# Mutating a minibinder against a Bacteroidota lipocalin-like protein

The target is a lipocalin-like domain-containing protein from Bacteroidota.

Target sequence: METLFEKLLGTWTLVELIEVPVGGGAITHPMGENPKGLIMYNPDGFMSAQIMDTHRENFHQEHWTNATPEEYTQEGSTYLAYSGPFKTDDEKQLVSHTMYISLFPNWTGQTQNRIVIFKDGFLHLESEKPFTSNLRLVTHQLTWKRV

Starting binder sequence: SRYAGGEVNEAALRALLARLRREFEVLYRAMEFDPDLTYLEEARLILAVFEKRAYELLEEVGPGEIATGGAAPYVEEQIQKAIALSIIELMERR

Predicted starting complex, target first:
């Protein structure tokens, strides 16, 4: 029987990212309705993930370090990225991501768990623990497909 | 914040939120959870209890004593924020 670690290996592209209220109600799309993303799980035990909103305007200037505060705000609020080691738990069907580097600085050094579900050829990664968004308690649910 | 000509009694709102935080602590300590619940399942149970109590207390105090006119959505937001933050803090301490 293939382990969770073995099932995850490779490169996956993002199909969907939704934000689901714990108390019920309408889902939202924190990276827009058509986000782009890649997540890669390597045999050496490291992973990397990047997710972006596709509504990202070019900077006025050609230099990535020479932008207005508004441009940096749009840049930072429309992208997630983190990388580091991962571990799996076959019994609980969890993957743990330890974020050595992260675009959102508050995640650097954290370990976060995702519930792993394989269904109909898709990989589903879901928040193990709820968090706050827009003043409500939510989880994130991501759907990935293998390249 | 002022919304559509409404006003918020900031002292009354602060008092309401402070009381909610104390009551949430008491409610949480009185709850018994199935040890097999996932974090999400547990959070749903807590949310139902805290929301019920929060809106009961708002009615006891009188919503008009807290906010008038178009400011009611702001009070709703503050209550929901207090609920969500309390749940995360209390679950983390377990």
């Amino acid at each position: 029987m293939e382990t969770l670690f073995e099932k995850l290996l490779g490169t996956w592209t993002l199909v969907e990212l939704i934000e689901v209220p714990v108390g019920g109600g309408a889902i939202t799309h924190p990276m827009g309705e058509n986000p782009k993303g890649l997540i890669m799980y390597n045999p050496d035990g490291f992973m990397s993930a990047q997710i972006m909103d596709t509504h990202r305007e070019n900077f006025h200037q050609e230099h990535w370090t020479n932008a207005t505060p508004e441009e940096y705000t749009q840049e930072g609020s429309t992208y997630l990225a983190y990388s580091g080691p991962f571990k799996t738990d076959d019994e609980k069907q969890l993957v743990s991501h330890t974020m050595y580097i992260s675009l959102f600085p508050n995640w650097t050094g954290q370990t976060q768990n995702r519930i792993v579900i394989f269904k109909d050829g898709f990989l589903h990664l879901e928040s193990e623990k709820p968090f706050t968004s827009n003043l409500r308690l939510v989880t994130h649910q991501l759907t990935w497909k293998r390249v | 914040s002022r919304y559509a000509g409404g006003e918020v009694n900031e002292a009354a709102l602060r008092a309401l939120l402070a009381r909610l935080r104390r009551e949430f602590e008491v409610l949480y300590r009185a709850m018994e959870f199935d040890p097999d619940l996932t974090y999400l399942e547990e959070a749903r149970l807590i949310l139902a209890v805290f929301e019920k109590r929060a809106y009961e207390l708002l009615e006891e105090v009188g919503p008009g004593e807290i906010a008038t006119g178009g400011a009611a959505p702001y009070v709703e937001e503050q209550i929901q924020k207090a609920i969500a933050l309390s749940i995360i803090e209390l679950m983390e301490r377990r």

All structures and binding changes described here are computed predictions, not experimental observations.

## The binder's second and third helices

Round 1 tries I87V, which, per the model, probably leaves recognition of the target intact. Ile87, on the binder's third helix, rests against the target's Leu137, and valine keeps that contact despite being one carbon smaller. The starting design remains the reference, the best design so far, on which each new variant is built and judged.

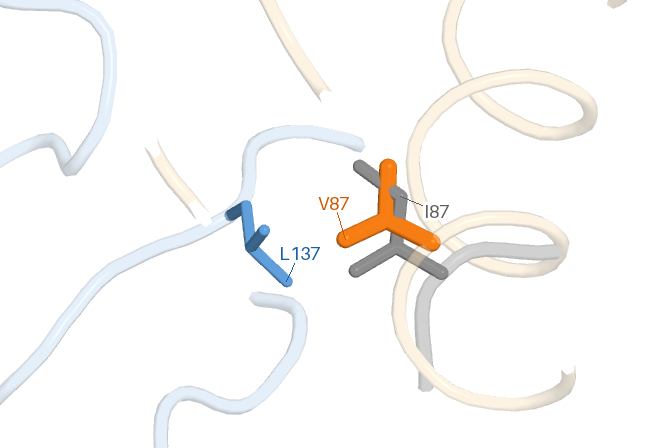
I87V beside target Leu137, with the old side chain in gray, the new one in orange and the target in blue. Each close-up shows one of several predicted models, with close polar atoms joined by dashes; the text goes by what most predictions agree on, which may be fewer bonds.

With L40E in round 2, the modelled complex is likely no tighter or looser than the reference. Leu40, on the second helix, lies against the target's loop residue Val22, whereas glutamate meets Thr139 on a target strand. The exchange seems to be an even one, and leucine stays.

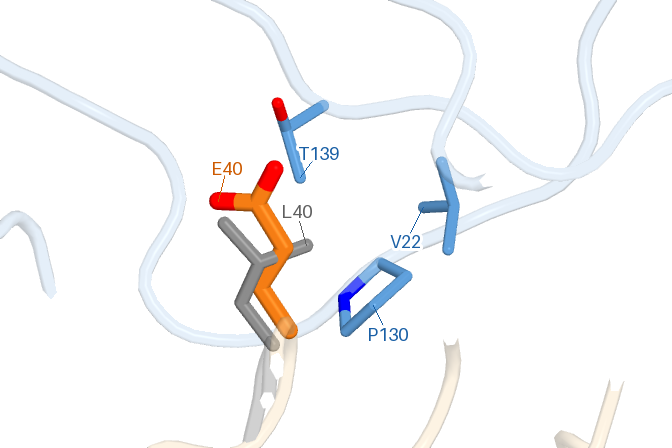
L40E with target Val22, Pro130 and Thr139.

In round 3, Q78R is not predicted to alter binding. Neither glutamine nor arginine makes a lasting contact with the target from this third-helix position, so the added charge has no evident partner. The mutation is not kept.

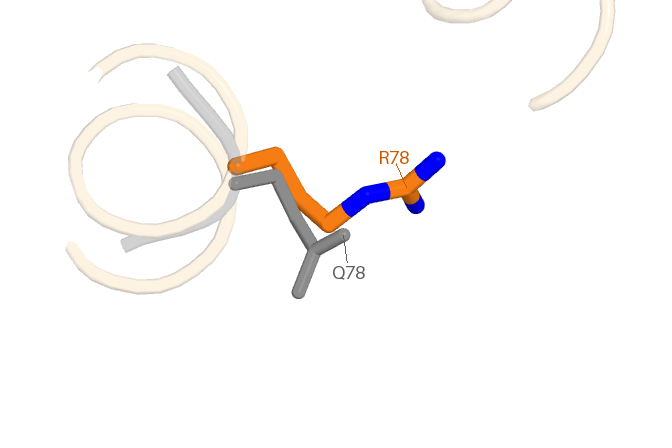
Q78R, with no target residue near enough to draw.

The E77D variant of round 4 is predicted to bind more tightly than the reference. Both acids lean on the target's Leu135 from the third helix, but aspartate also forms a salt bridge with target Arg136, and the binder's Gln80 now settles against that arginine. Since the charge is unchanged, the shorter side chain presumably positions it better. This variant becomes the reference.

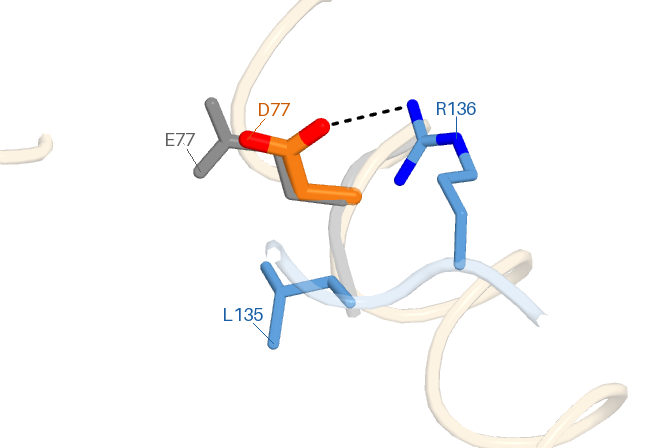
E77D with target Leu135 and Arg136.

## Around the target's Val22 and Glu128 to Pro130

Round 5 evaluates L40W, and the computed binding is weaker than that of the reference. Tryptophan keeps the contact with target Val22 and reaches target Thr139, while the binder's Arg44 gains a hydrogen bond to the Val22 backbone. These added contacts do not explain the loss, though the large indole may be awkward to accommodate. Leucine stays.

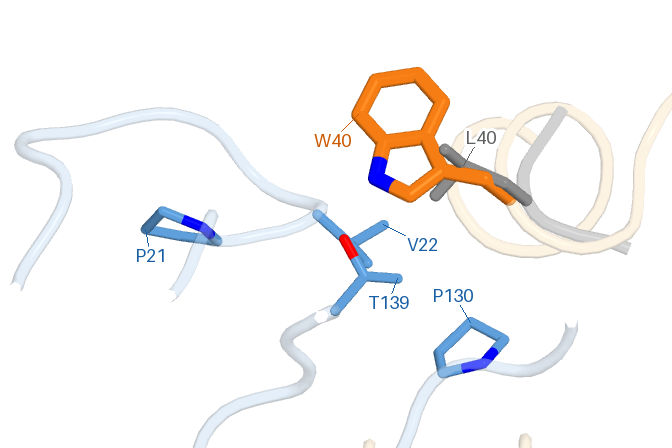
L40W with target Pro21, Val22, Pro130 and Thr139.

Per the model, A43G in round 6 probably impairs recognition. The binder's Ala43 only grazes the target's Val22, Pro130 and Leu137, and glycine retains just the brush with Val22. Glycine also has a low helix propensity, so the cost may lie partly in a less stable second helix. Alanine is retained.

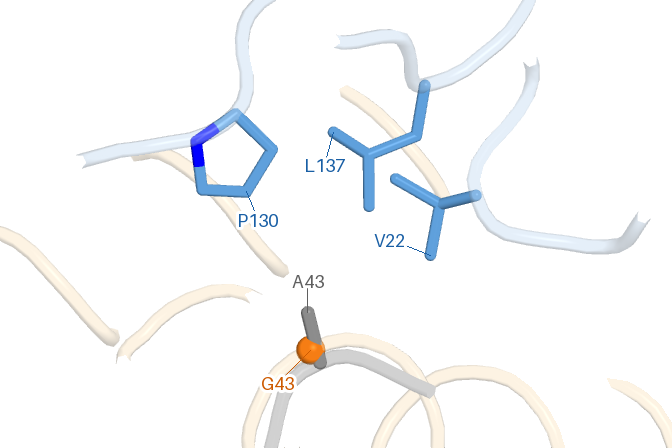
A43G with target Val22, Pro130 and Leu137.

With Y39Q in round 7, the predicted complex is likely looser than the reference. Tyr39, on the second helix, lies across the target's Glu128 and Lys129, while glutamine reaches only Lys129. The broad ring probably covers this loop better, and a new contact between binder Leu40 and target Thr139 does not compensate. Tyrosine stays.

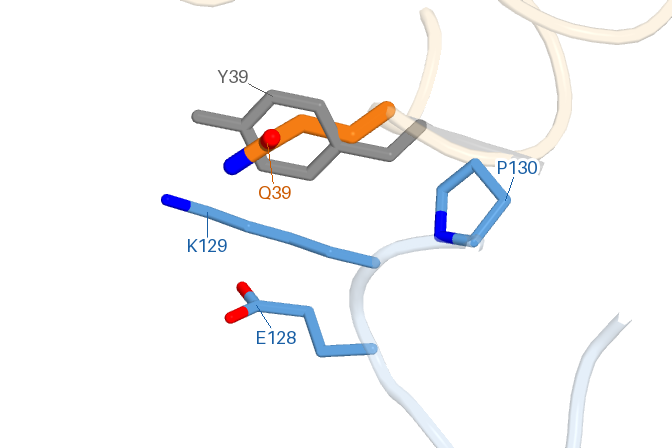
Y39Q with target Glu128, Lys129 and Pro130.

## The target's Leu137 and its neighbours

In round 8, I87S is predicted to reduce binding sharply. Isoleucine sits against the target's Leu137, but with serine the binder cannot be placed reliably, so there are no new contacts to interpret. Given that valine is tolerated, the position seems to need a nonpolar side chain of some substance. The mutation is dropped.

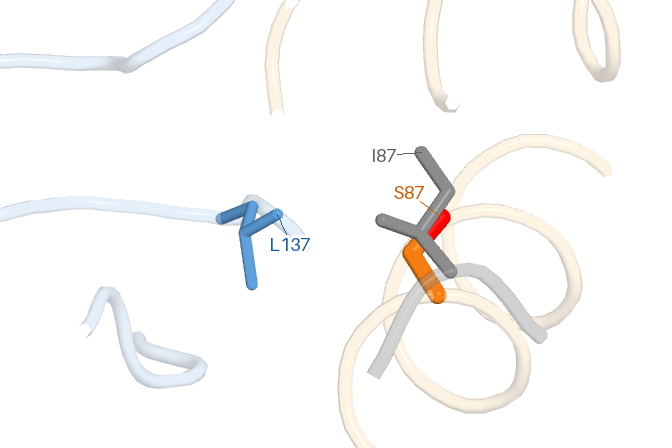
I87S with target Leu137.

The A43W/K81L variant of round 9 is expected to bind less tightly than the reference. Tryptophan presses on the target's Pro130 and Leu137, which alanine only skims, and leucine at binder position 81 meets target Leu135 as lysine does. Meanwhile the binder's Ile88 loses target Phe131. The indole might be nudging the binder out of place, but the two effects cannot be separated, and neither mutation is kept.

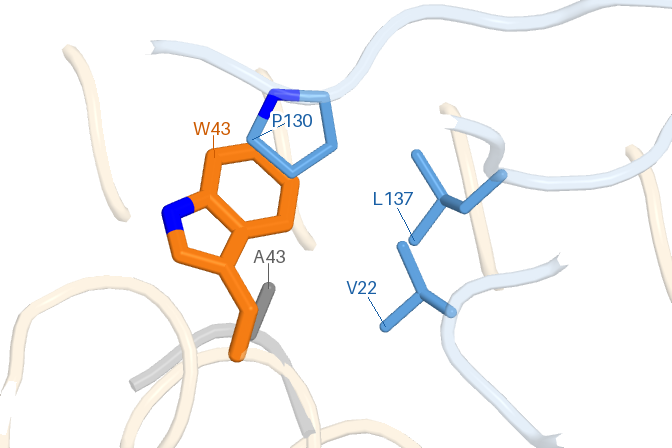
A43W with target Val22, Pro130 and Leu137.

Round 10 tests L40V, and the computed binding is stronger than that of the reference. The side chain's contact moves from target Val22 to target Thr139. Glutamate and tryptophan also reach Thr139 without benefit, so that contact alone is not the explanation. More plausibly, a compact nonpolar residue fits this spot best. L40V joins E77D in the reference.

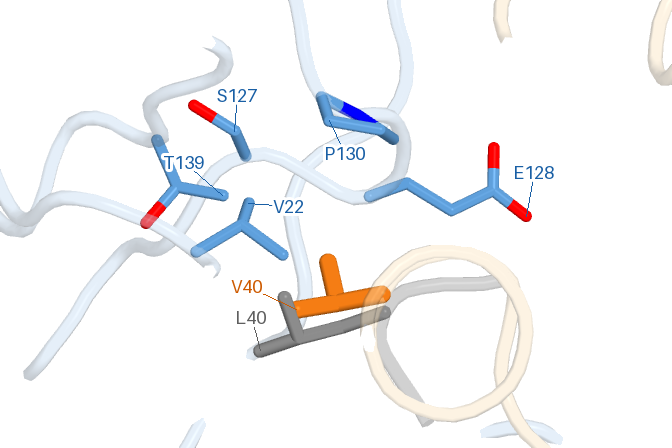
L40V with target Val22, Ser127, Glu128, Pro130 and Thr139.

According to the model, I88K in round 11 probably impairs recognition. Ile88, on the third helix, nestles against the target's Phe131 and Leu137, whereas lysine leaves both and merely brushes target Thr132. A flexible, charged side chain appears ill suited to this hydrophobic patch, and isoleucine stays.

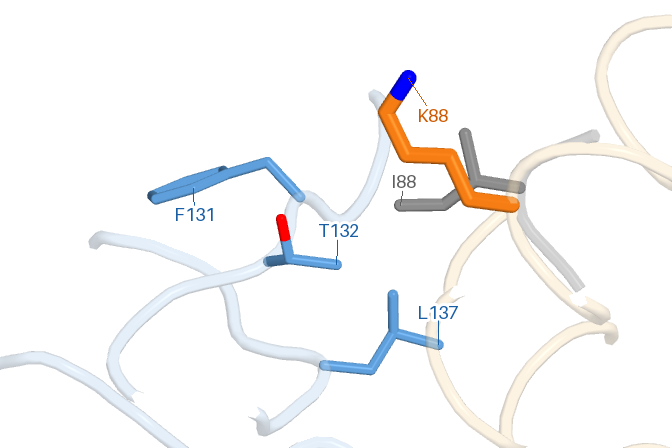
I88K with target Phe131, Thr132 and Leu137.

## The target's Leu135 and Arg136

With K81N in round 12, the modelled complex is likely tighter than the reference. Asparagine preserves lysine's contact with the target's Leu135, and a hydrogen bond appears between the backbones of the two residues. The side-chain amide does not make that bond, so its role is probably indirect, with the shorter residue letting the third helix approach the target loop. K81N is carried forward.

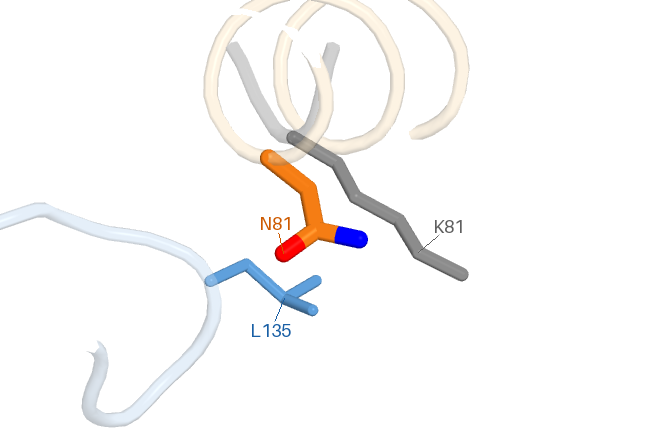
K81N with target Leu135.

In round 13, D77W is predicted to reduce binding greatly. Tryptophan still touches the target's Leu135 but cannot form the salt bridge to its Arg136. The binder also loses the contacts of Gln80 with target Arg136 and Ala84 with target Leu137, along with the backbone hydrogen bond from Asn81. This suggests that removing the charge and adding bulk unseats the whole stretch of helix. Aspartate stays.

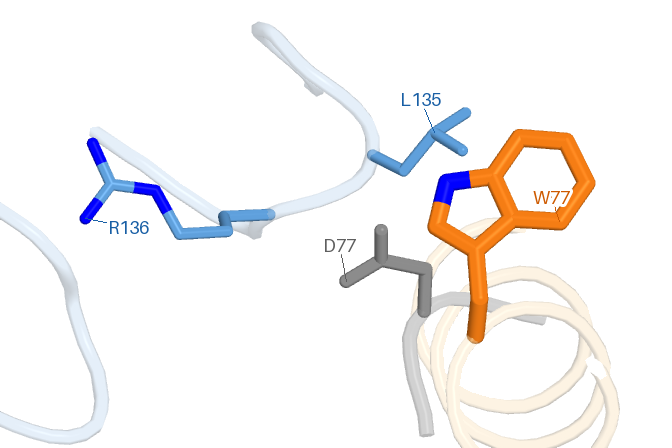
D77W with target Leu135 and Arg136.

## The target's Val22 loop, its Phe131 patch and the periphery

The L47H/M91Q variant of round 14 is predicted to bind more tightly than the reference. On the second helix, Leu47 contacts only the target's Val22, while histidine extends over its Gly23 as well. On the third, Met91 has no stable partner, and glutamine just grazes target Pro130. Wider coverage of the loop may help, as may a polar residue at the rim, but neither mutation is tested alone. Both enter the reference.

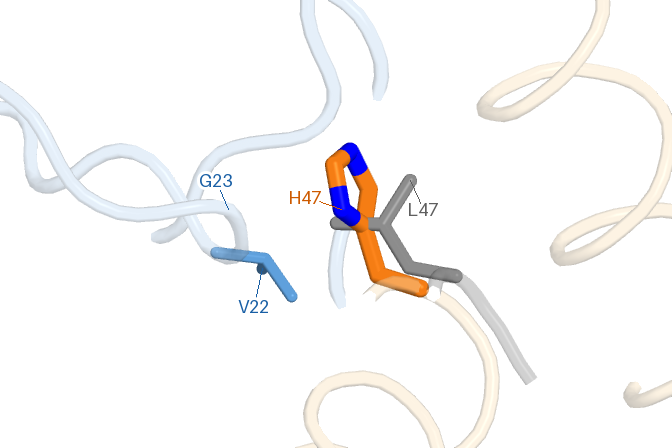
L47H with target Val22 and Gly23.

Round 15 evaluates A18E, and the computed binding is about as strong as that of the reference. Neither residue engages the target from this site on the binder's first helix. The binder's His47 loses its contact with target Val22, at no apparent cost. Alanine is retained.

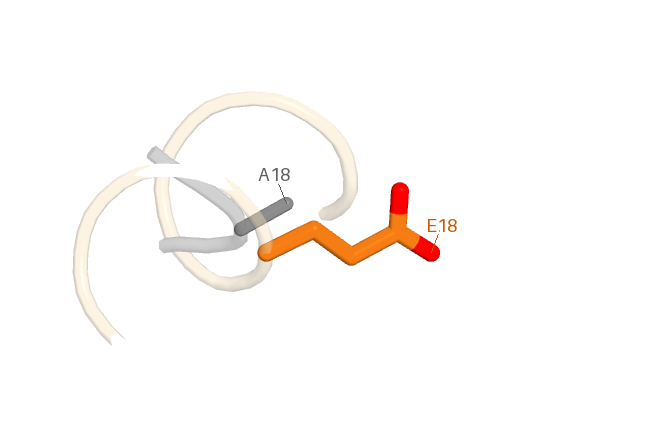
A18E, with no target residue close enough to show.

Per the model, I88V in round 16 probably leaves recognition intact. Valine keeps the target's Phe131 but gives up its Leu137, and binder His47 again slips off target Val22. New contacts from binder Ala84 to target Arg136 and from binder Leu85 to target Thr132 may offset this. The reference keeps isoleucine.

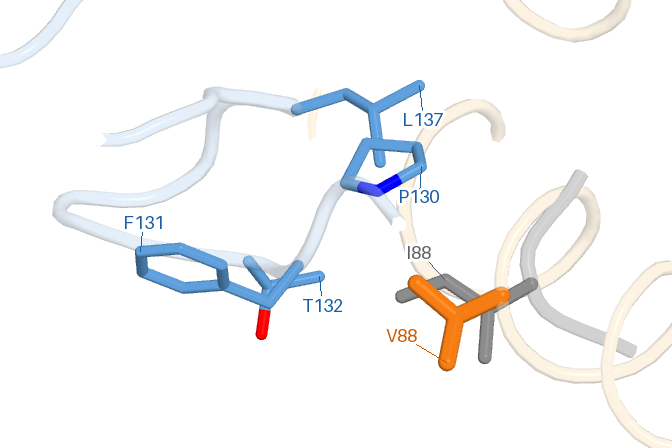
I88V with target Pro130, Phe131, Thr132 and Leu137.

## The interface as a whole

The best design of the series carries L40V/L47H/E77D/K81N/M91Q. It is predicted to bind far better than the starting design, and its interface is modelled with confidence.

Final binder sequence: SRYAGGEVNEAALRALLARLRREFEVLYRAMEFDPDLTYVEEARLIHAVFEKRAYELLEEVGPGEIATGGAAPYVEDQIQNAIALSIIELQERR

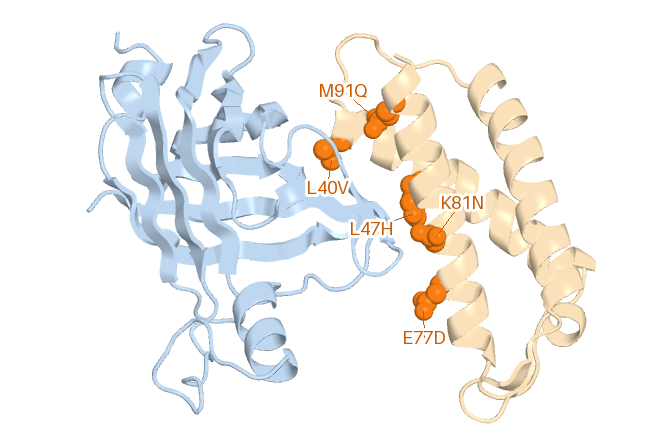
The final complex, with the target in pale blue, the binder in pale orange and the side chains that differ from the start as orange spheres.

The predictions favor a third helix that combines a hydrophobic face with a polar anchor. Binder Ala84, Ile87 and Ile88 cover the target's Leu137, with Ile88 also meeting its Phe131, and valine is tolerated at either 87 or 88. The anchor is a short acid at binder position 77, paired with target Arg136 and supported by binder Gln80. Asparagine is preferred at 81, where the backbone bonds to target Leu135.

On the second helix, they favor tyrosine at 39 over the target's Glu128 and Lys129, a compact valine at 40 against its Thr139, and alanine at 43. Histidine at 47 and glutamine at 91 are supported only as a pair.

They argue against serine at 87, lysine at 88, glutamine at 39, glycine at 43, tryptophan at 40 or 77, and the A43W/K81L combination. The largest predicted losses come from giving up the nonpolar side chain at 87 or putting bulk in place of the acid at 77, while mutations at 18 and 78, which do not engage the target, make little difference.